User: How does a small helical binder grip a site that mixes greasy side chains with charged and polar ones, where burying the first risks stranding the second? The target is a GIY-YIG domain-containing protein from Oomycota.

Target sequence: MIGSIYKIVCSQSEICYIGSTFNLLKHRMIGHRSQFKRWDEGKTTSEFAIYPYFRKYGPYEFKIMLIKQYDVADRHQLHAYETLWINKFKKTCVNKVPPFAPLKQRMQKETVKRYWKANREEINEKNKQYNELHRDRLVEKVICECGGHYQYRGRSYHFKSQKHIRWMEAQHER

Starting binder: SEEREAARVAYAKAYFGLVELGFPKKAVRKAVNGVSSQYPLLSDLEKILALLFEQMEKNEAEAAASQ

The two are predicted to dock like this:
Amino acid sequence: MIGSIYKIVCSQSEICYIGSTFNLLKHRMIGHRSQFKRWDEGKTTSEFAIYPYFRKYGPYEFKIMLIKQYDVADRHQLHAYETLWINKFKKTCVNKVPPFAPLKQRMQKETVKRYWKANREEINEKNKQYNELHRDRLVEKVICECGGHYQYRGRSYHFKSQKHIRWMEAQHER
Amino acid sequence: SEEREAARVAYAKAYFGLVELGFPKKAVRKAVNGVSSQYPLLSDLEKILALLFEQMEKNEAEAAASQ
Repeated sequence: MIGSIYKIVCSQSEICYIGSTFNLLKHRMIGHRSQFKRWDEGKTTSEFAIYPYFRKYGPYEFKIMLIKQYDVADRHQLHAYETLWINKFKKTCVNKVPPFAPLKQRMQKETVKRYWKANREEINEKNKQYNELHRDRLVEKVICECGGHYQYRGRSYHFKSQKHIRWMEAQHER
Repeated sequence: SEEREAARVAYAKAYFGLVELGFPKKAVRKAVNGVSSQYPLLSDLEKILALLFEQMEKNEAEAAASQ
């Protein structure tokens, strides 16, 4: 599969955003602008690191440019190249993804795991209290544009589902 | 084997990716040789690149210390 690494640049700032896609760059940029509009209007919580800058400077001040194309086996390989280019532009890129998974990040992950294990009862009690206070909202059935159904409390899981992801990718290809 | 071929391809992709970014060919080759000796069947490009960055930093520090 041929994947593209791209850079979104701003006419009013030296910032940039590094991304990747299997689609045409113009379709990817249309998708970013459409998703930015939904995010800016509060219709979705999905955001990319560039969206606050789209709001600050105006989305029309930004252009998408090709960096390089790669023949990759899957999205995981394409993501490896994306991270490589994020490292090259780390001084000016606004991406929030860490460059590569160093030992320090792995140790931090273990520390967080120990915290959750040690505080499980307190966390469960807080979750129980939240669920009781917001029960009607959390159990509300929501029909997604992808054709799936979920309870409001399960929205994060649904947005990570293969069905929803494939639907999102299809929208961005347009 | 398929595992060895997949690893060879992934290390080659990592080598050329780093050279295209402007890293010196000799430094990248030395790092690839070091990492591939330790992980000859690793084919995850992301993990290979992370290990190569660590190895190049280590190699650069060793070169500076021997001046």

Model: It has to match both shape and chemistry. All structures and binding outcomes here are computed, not measured. The binder has 67 residues, so anything numbered higher belongs to the target. Initially, binder L21, L45, L49 and F53 cover a patch including target A80, Y81, L84 and F100, while binder E20 pairs with target K68.

User: The first round is K47Y, at a helix 3 lysine with no steady target contact. Is it predicted to strengthen or weaken binding?

Model: It is predicted to weaken it. The variant has no reliable placement on the target, and the contacts do not explain why.

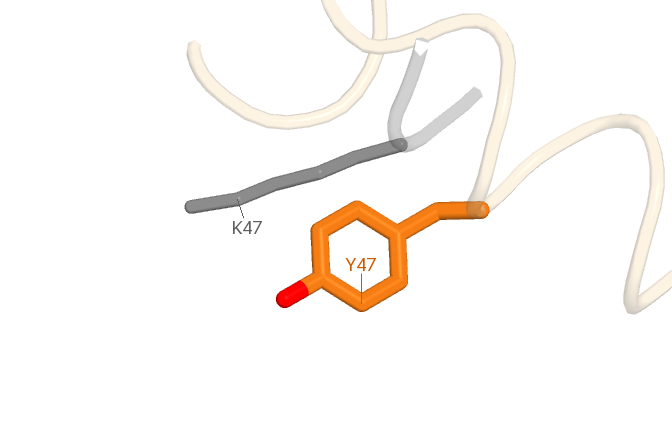
K47Y, with no target residue near enough to draw; close-ups show old side chains gray, new ones orange and target residues blue. In every panel, a dashed line is a polar contact in that particular model; some don't hold up in repeat predictions, and the text doesn't count them.

User: Helix 3's A50 rests against target F100. Would the predicted binding of A50N be weaker than that of the running best, or stronger?

Model: Weaker, the prediction suggests. No convincing pose emerges. A polar amide may be awkward beside that ring in this arrangement.

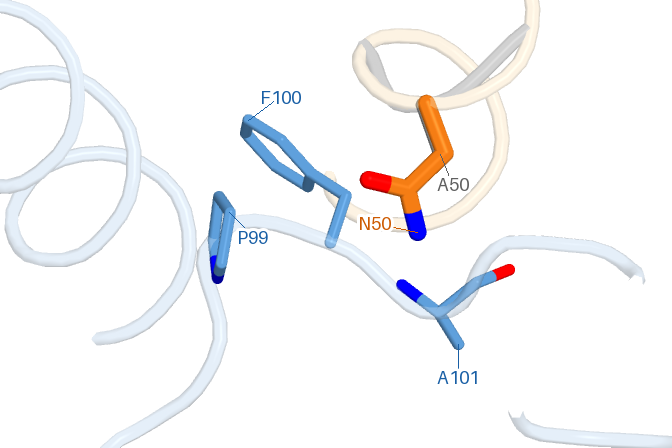
A50N beside target P99, F100 and A101.

User: Is G17A/F23Y/A50N expected to make a better or worse binder? G17 in helix 1 grazes target L84, loop residue F23 has no steady partner, and A50 touches F100.

Model: A far better one by prediction, and all three edits carry forward. The pose shifts: A17 meets target Y81, Y23 brushes N87, and N50 keeps F100 while hydrogen-bonding to the A101 backbone. Binder L45 also gains Q77. Alanine may steady the helix and fill a small gap, though this round cannot apportion credit. The effect of A50N evidently depends on its companions.

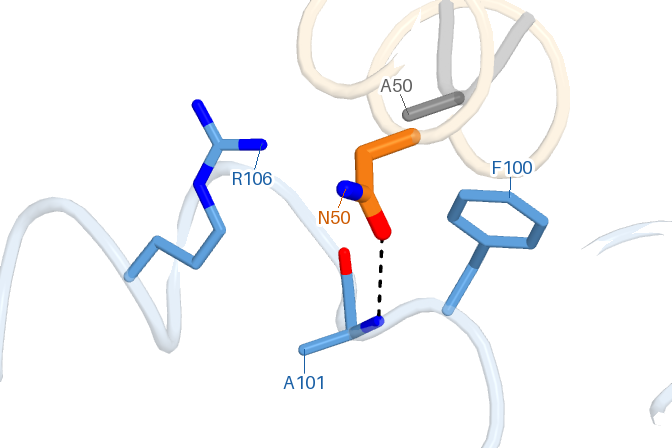
A50N with target F100, A101 and R106.

User: A17 touches target Y81, helix 3's L45 touches Q77, A80 and Y81, and F53 covers L84 and F100. True or false: A17H/L45M/F53S strengthens predicted binding.

Model: False; predicted binding gets much weaker, with no dependable pose. Histidine may crowd Y81, methionine changes the fit, and serine gives up a broad nonpolar surface. Any could be responsible.

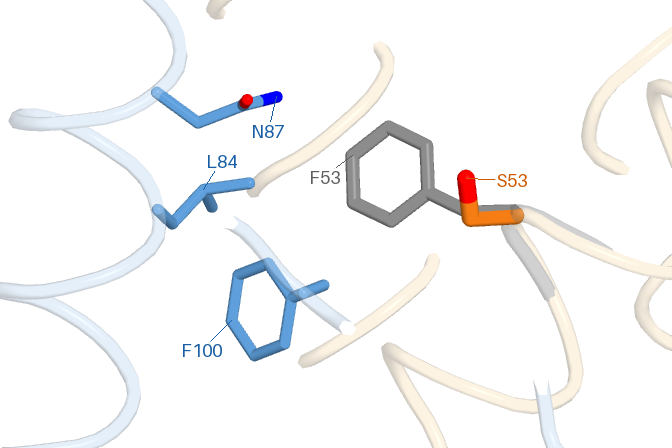
F53S near target L84, N87 and F100.

User: Good or bad for modelled binding: E20D/L45A/E46D? Helix 1's E20 forms the salt bridge with target K68, L45 lies against Q77, A80 and Y81, and helix 3's E46 touches H76.

Model: Very bad, the predictions say, and the binder finds no settled position. All three side chains get shorter, so lost reach is plausible: aspartate keeps the charge but may fall short of its partner.

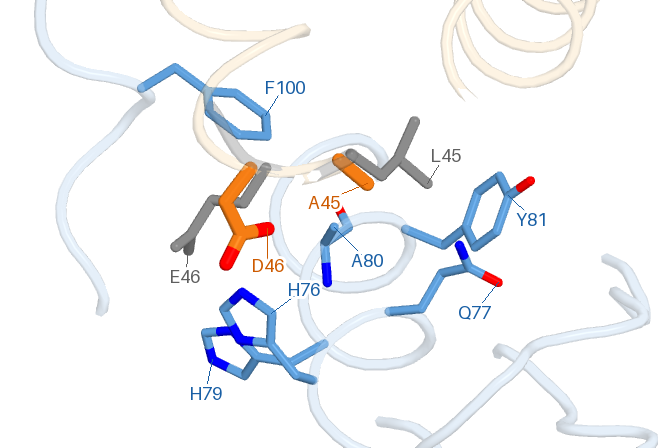
E46D/L45A with target H76, Q77, H79, A80, Y81 and F100.

User: How would A17G, removing the methyl against target Y81, change predicted engagement?

Model: It greatly weakens modelled engagement. The binder adopts a different pose, with G17 only skimming target P99 and F100. This isolates alanine's importance, probably through packing, helix stability or both.

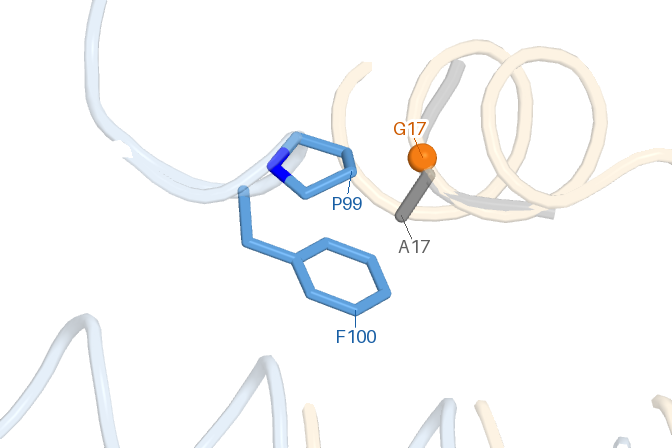
A17G near target P99 and F100.

User: Is A17M/F53Y predicted to strengthen or weaken binding? The old residues touch target Y81 and the L84/F100 pair, respectively.

Model: It is predicted to weaken it sharply, leaving no trustworthy pose. Methionine may be too large at 17, or tyrosine's hydroxyl may suit the greasy patch poorly.

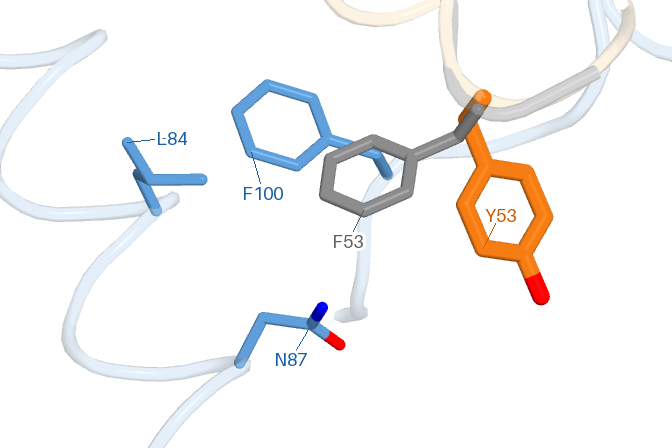
F53Y beside target L84, N87 and F100.

User: E46 touches only target H76. Is E46L expected to bind more weakly than the running best, or more strongly?

Model: More strongly, by prediction, so it is kept. In a shifted pose, L46 nestles against target A80, T83 and F100, although binder N50 loses its bond to A101. Leucine probably suits this largely nonpolar spot because it covers surface without the cost of stripping water from a charge.

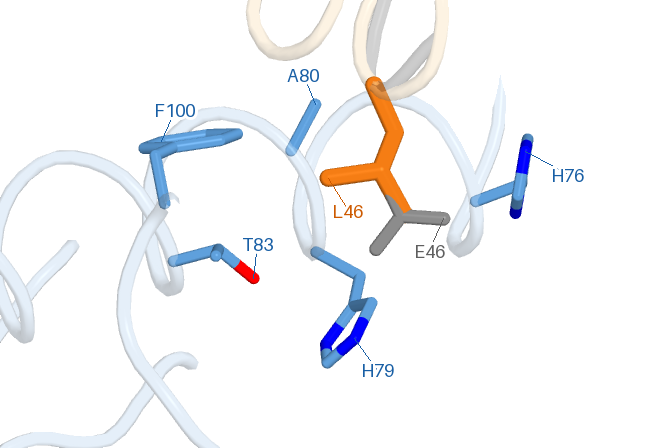
E46L among target H76, H79, A80, T83 and F100.

User: Neither E3 in helix 1 nor K47 has a steady target contact. Is E3K/K47Y modelled as a better or worse binder?

Model: Neither; it stays comparable in prediction and is not kept. K3 hydrogen-bonds to target N119 and the A118 backbone, while Y47 meets M107 and T111. Binder S1 and R4 reach E122, but R4 also approaches the like-charged K126. Exposed polar contacts compete with water, which may explain the lack of gain.

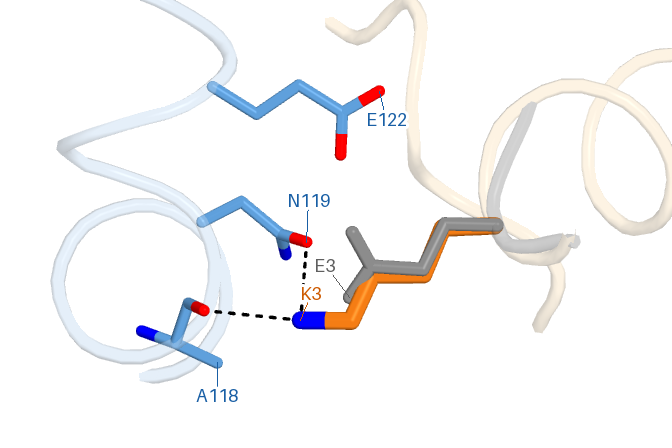
E3K with target A118, N119 and E122.

User: L46 touches target A80, T83 and F100, its helix neighbour L49 touches A80 and F100, and F53 touches L84 and F100. True or false: L46H/L49I/F53Y strengthens predicted binding.

Model: False; computed binding gets far weaker. H46 loses T83, I49 trades F100 for L84, Y53 loses F100, and binder L45 leaves Q77. Added polarity and altered branching may together spoil the fit.

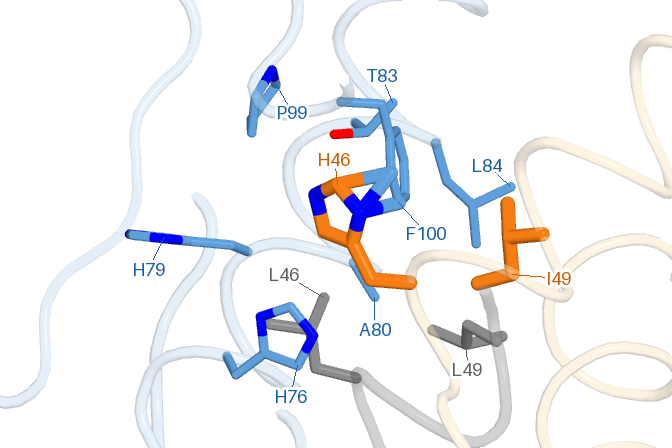
L46H/L49I with target H76, H79, A80, T83, L84, P99 and F100.

User: Good or bad for computed binding: K47Y alone on the running best, where the lysine still lacks a partner?

Model: Neither good nor bad, by prediction, so it is left out. Y47 makes no steady contact either. Binder L49 gains target L84 while L46 loses F100, perhaps an even trade.

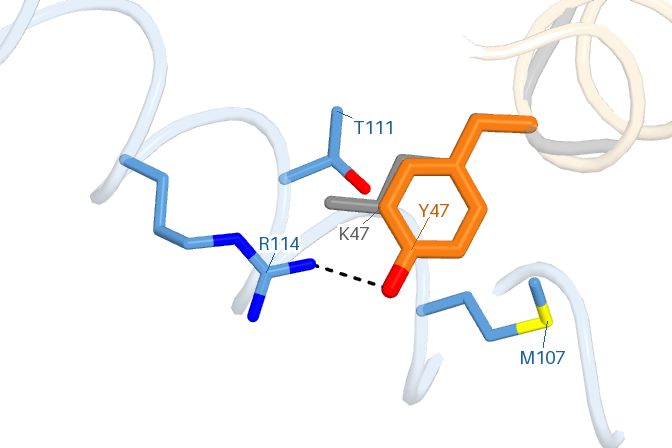
K47Y with target M107, T111 and R114.

User: How would E20S/L46E/L51H change modelled engagement? E20 pairs with target K68, L46 touches A80, T83 and F100, and helix 3's L51 has no steady contact.

Model: Predicted engagement weakens greatly, and the binder sits differently. S20 meets target P99, and H51 has no steady partner. E46 takes over the K68 salt bridge, hydrogen-bonds to Y70 and touches L84. Removing one acid and placing another on the greasy face may favor this poorer arrangement.

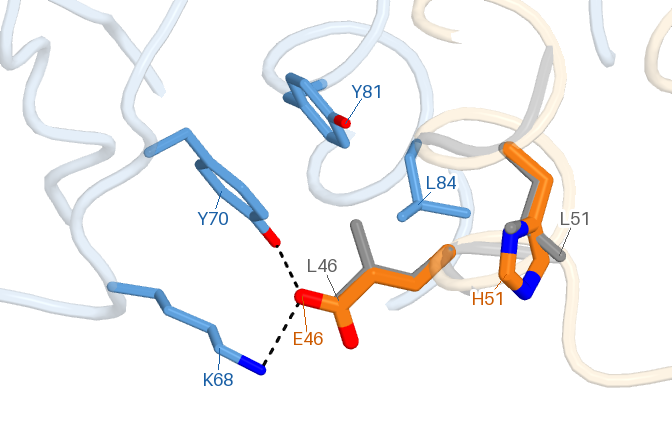
L46E/L51H with target K68, Y70, Y81 and L84.

User: Loop residue L41 makes no lasting target contact. Is L41E predicted to strengthen or weaken binding?

Model: Neither; predicted binding stays about the same, and the edit is dropped. E41 also lacks a partner, probably leaving its charge in water. Binder L49 gains target L84 and N50 regains its A101 bond, without clear benefit.

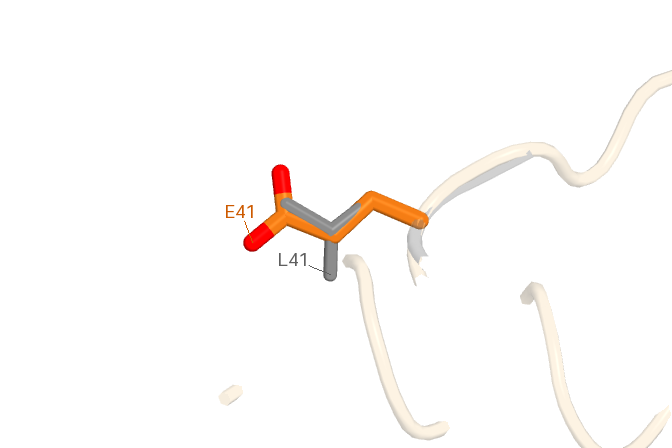
L41E, with no target residue close enough to show.

User: Y39, also in a loop, has no steady contact. Would the predicted binding of Y39F be weaker than that of the running best, or stronger?

Model: Probably neither; the two are modelled as roughly equal, and tyrosine stays. The pose shifts, but F39 finds no partner, suggesting the hydroxyl matters little here.

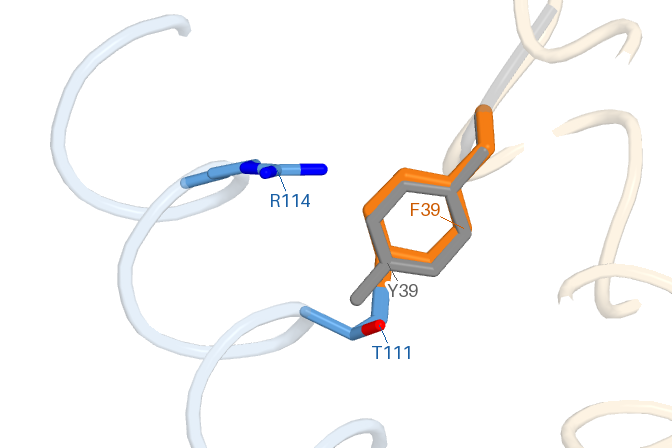
Y39F with target T111 and R114.

User: Helix 1's L21 lies against target L84, W85 and K88, while K47 remains unpartnered. Is L21A/K47Y expected to make a better or worse binder?

Model: A better one, by prediction, and both edits carry forward. A21 keeps W85 and hydrogen-bonds through its backbone to K88, while Y47 meets L103 and M107. As the pose shifts, binder L18 reaches L84, and Y23 rests on K88 and bonds to its backbone. Binder K13 loses its bonds to D71 and Q77, and L45 loses Q77. Since K47Y alone is neutral on this background, the smaller residue at 21 may let the binder reseat, possibly with tyrosine's help.

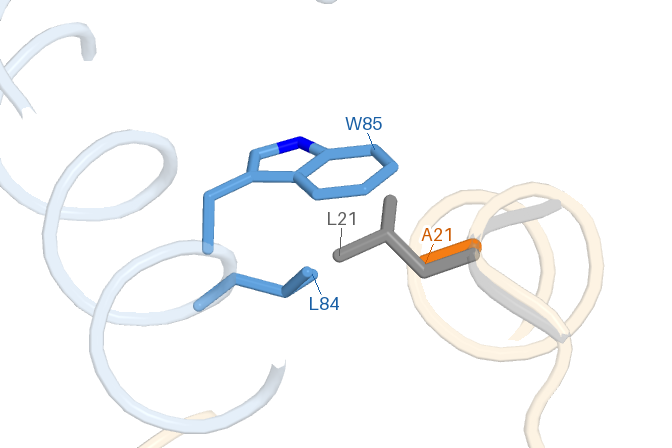
L21A beside target L84 and W85.

User: L18 in helix 1 now touches target L84. True or false: L18G strengthens modelled binding.

Model: False; predicted binding gets much weaker, and no credible pose remains. Glycine removes the nonpolar contact and may also loosen the binder's helix.

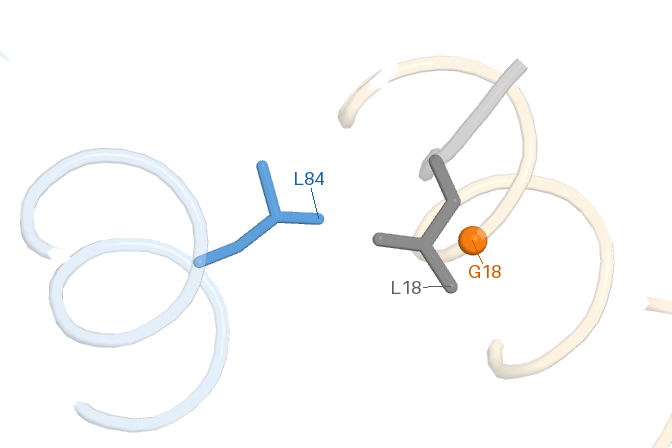
L18G near target L84.

User: Which design is best overall, and what does this target want?

Model: The best carries G17A/L21A/F23Y/E46L/K47Y/A50N. It is predicted to bind far better than the start, with a confidently modelled interface.

Final binder: SEEREAARVAYAKAYFALVEAGYPKKAVRKAVNGVSSQYPLLSDLLYILNLLFEQMEKNEAEAAASQ

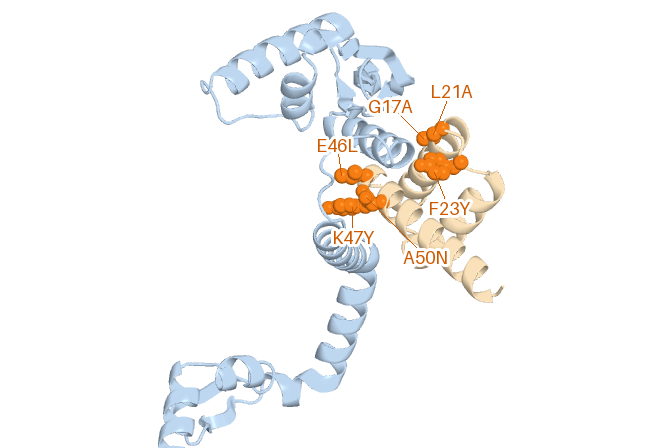
The final complex, with the target pale blue, the binder pale orange and changed side chains as orange spheres.

The predictions favor a nonpolar centre over target A80, Y81, T83 and L84, supplied by binder leucines 18, 45, 46 and 49 and F53. They favor alanine at 17 against Y81 and, alongside Y47, alanine at 21 against W85. The evidence is cleanest for 17, 18 and 46, which have single-edit comparisons.

Around that centre, binder N50, L51 and E54 meet target F100, and Y39, L42, Y47 and L51 cover M107. Polar groups line the rim: binder E20, E54 and E57 pair with target K68, K104 and K90, while Y23 and D44 hydrogen-bond to the K88 backbone and H76. These contacts mostly lack individual tests.

The predictions argue against glycine at 17 or 18 and an acid at 46. Less certainly, since the edits come in groups, they disfavor bulk at 17, shorter residues at 20 or 45, and hydroxyl-bearing ones at 53. Extra peripheral contacts alone bring no clear predicted gain.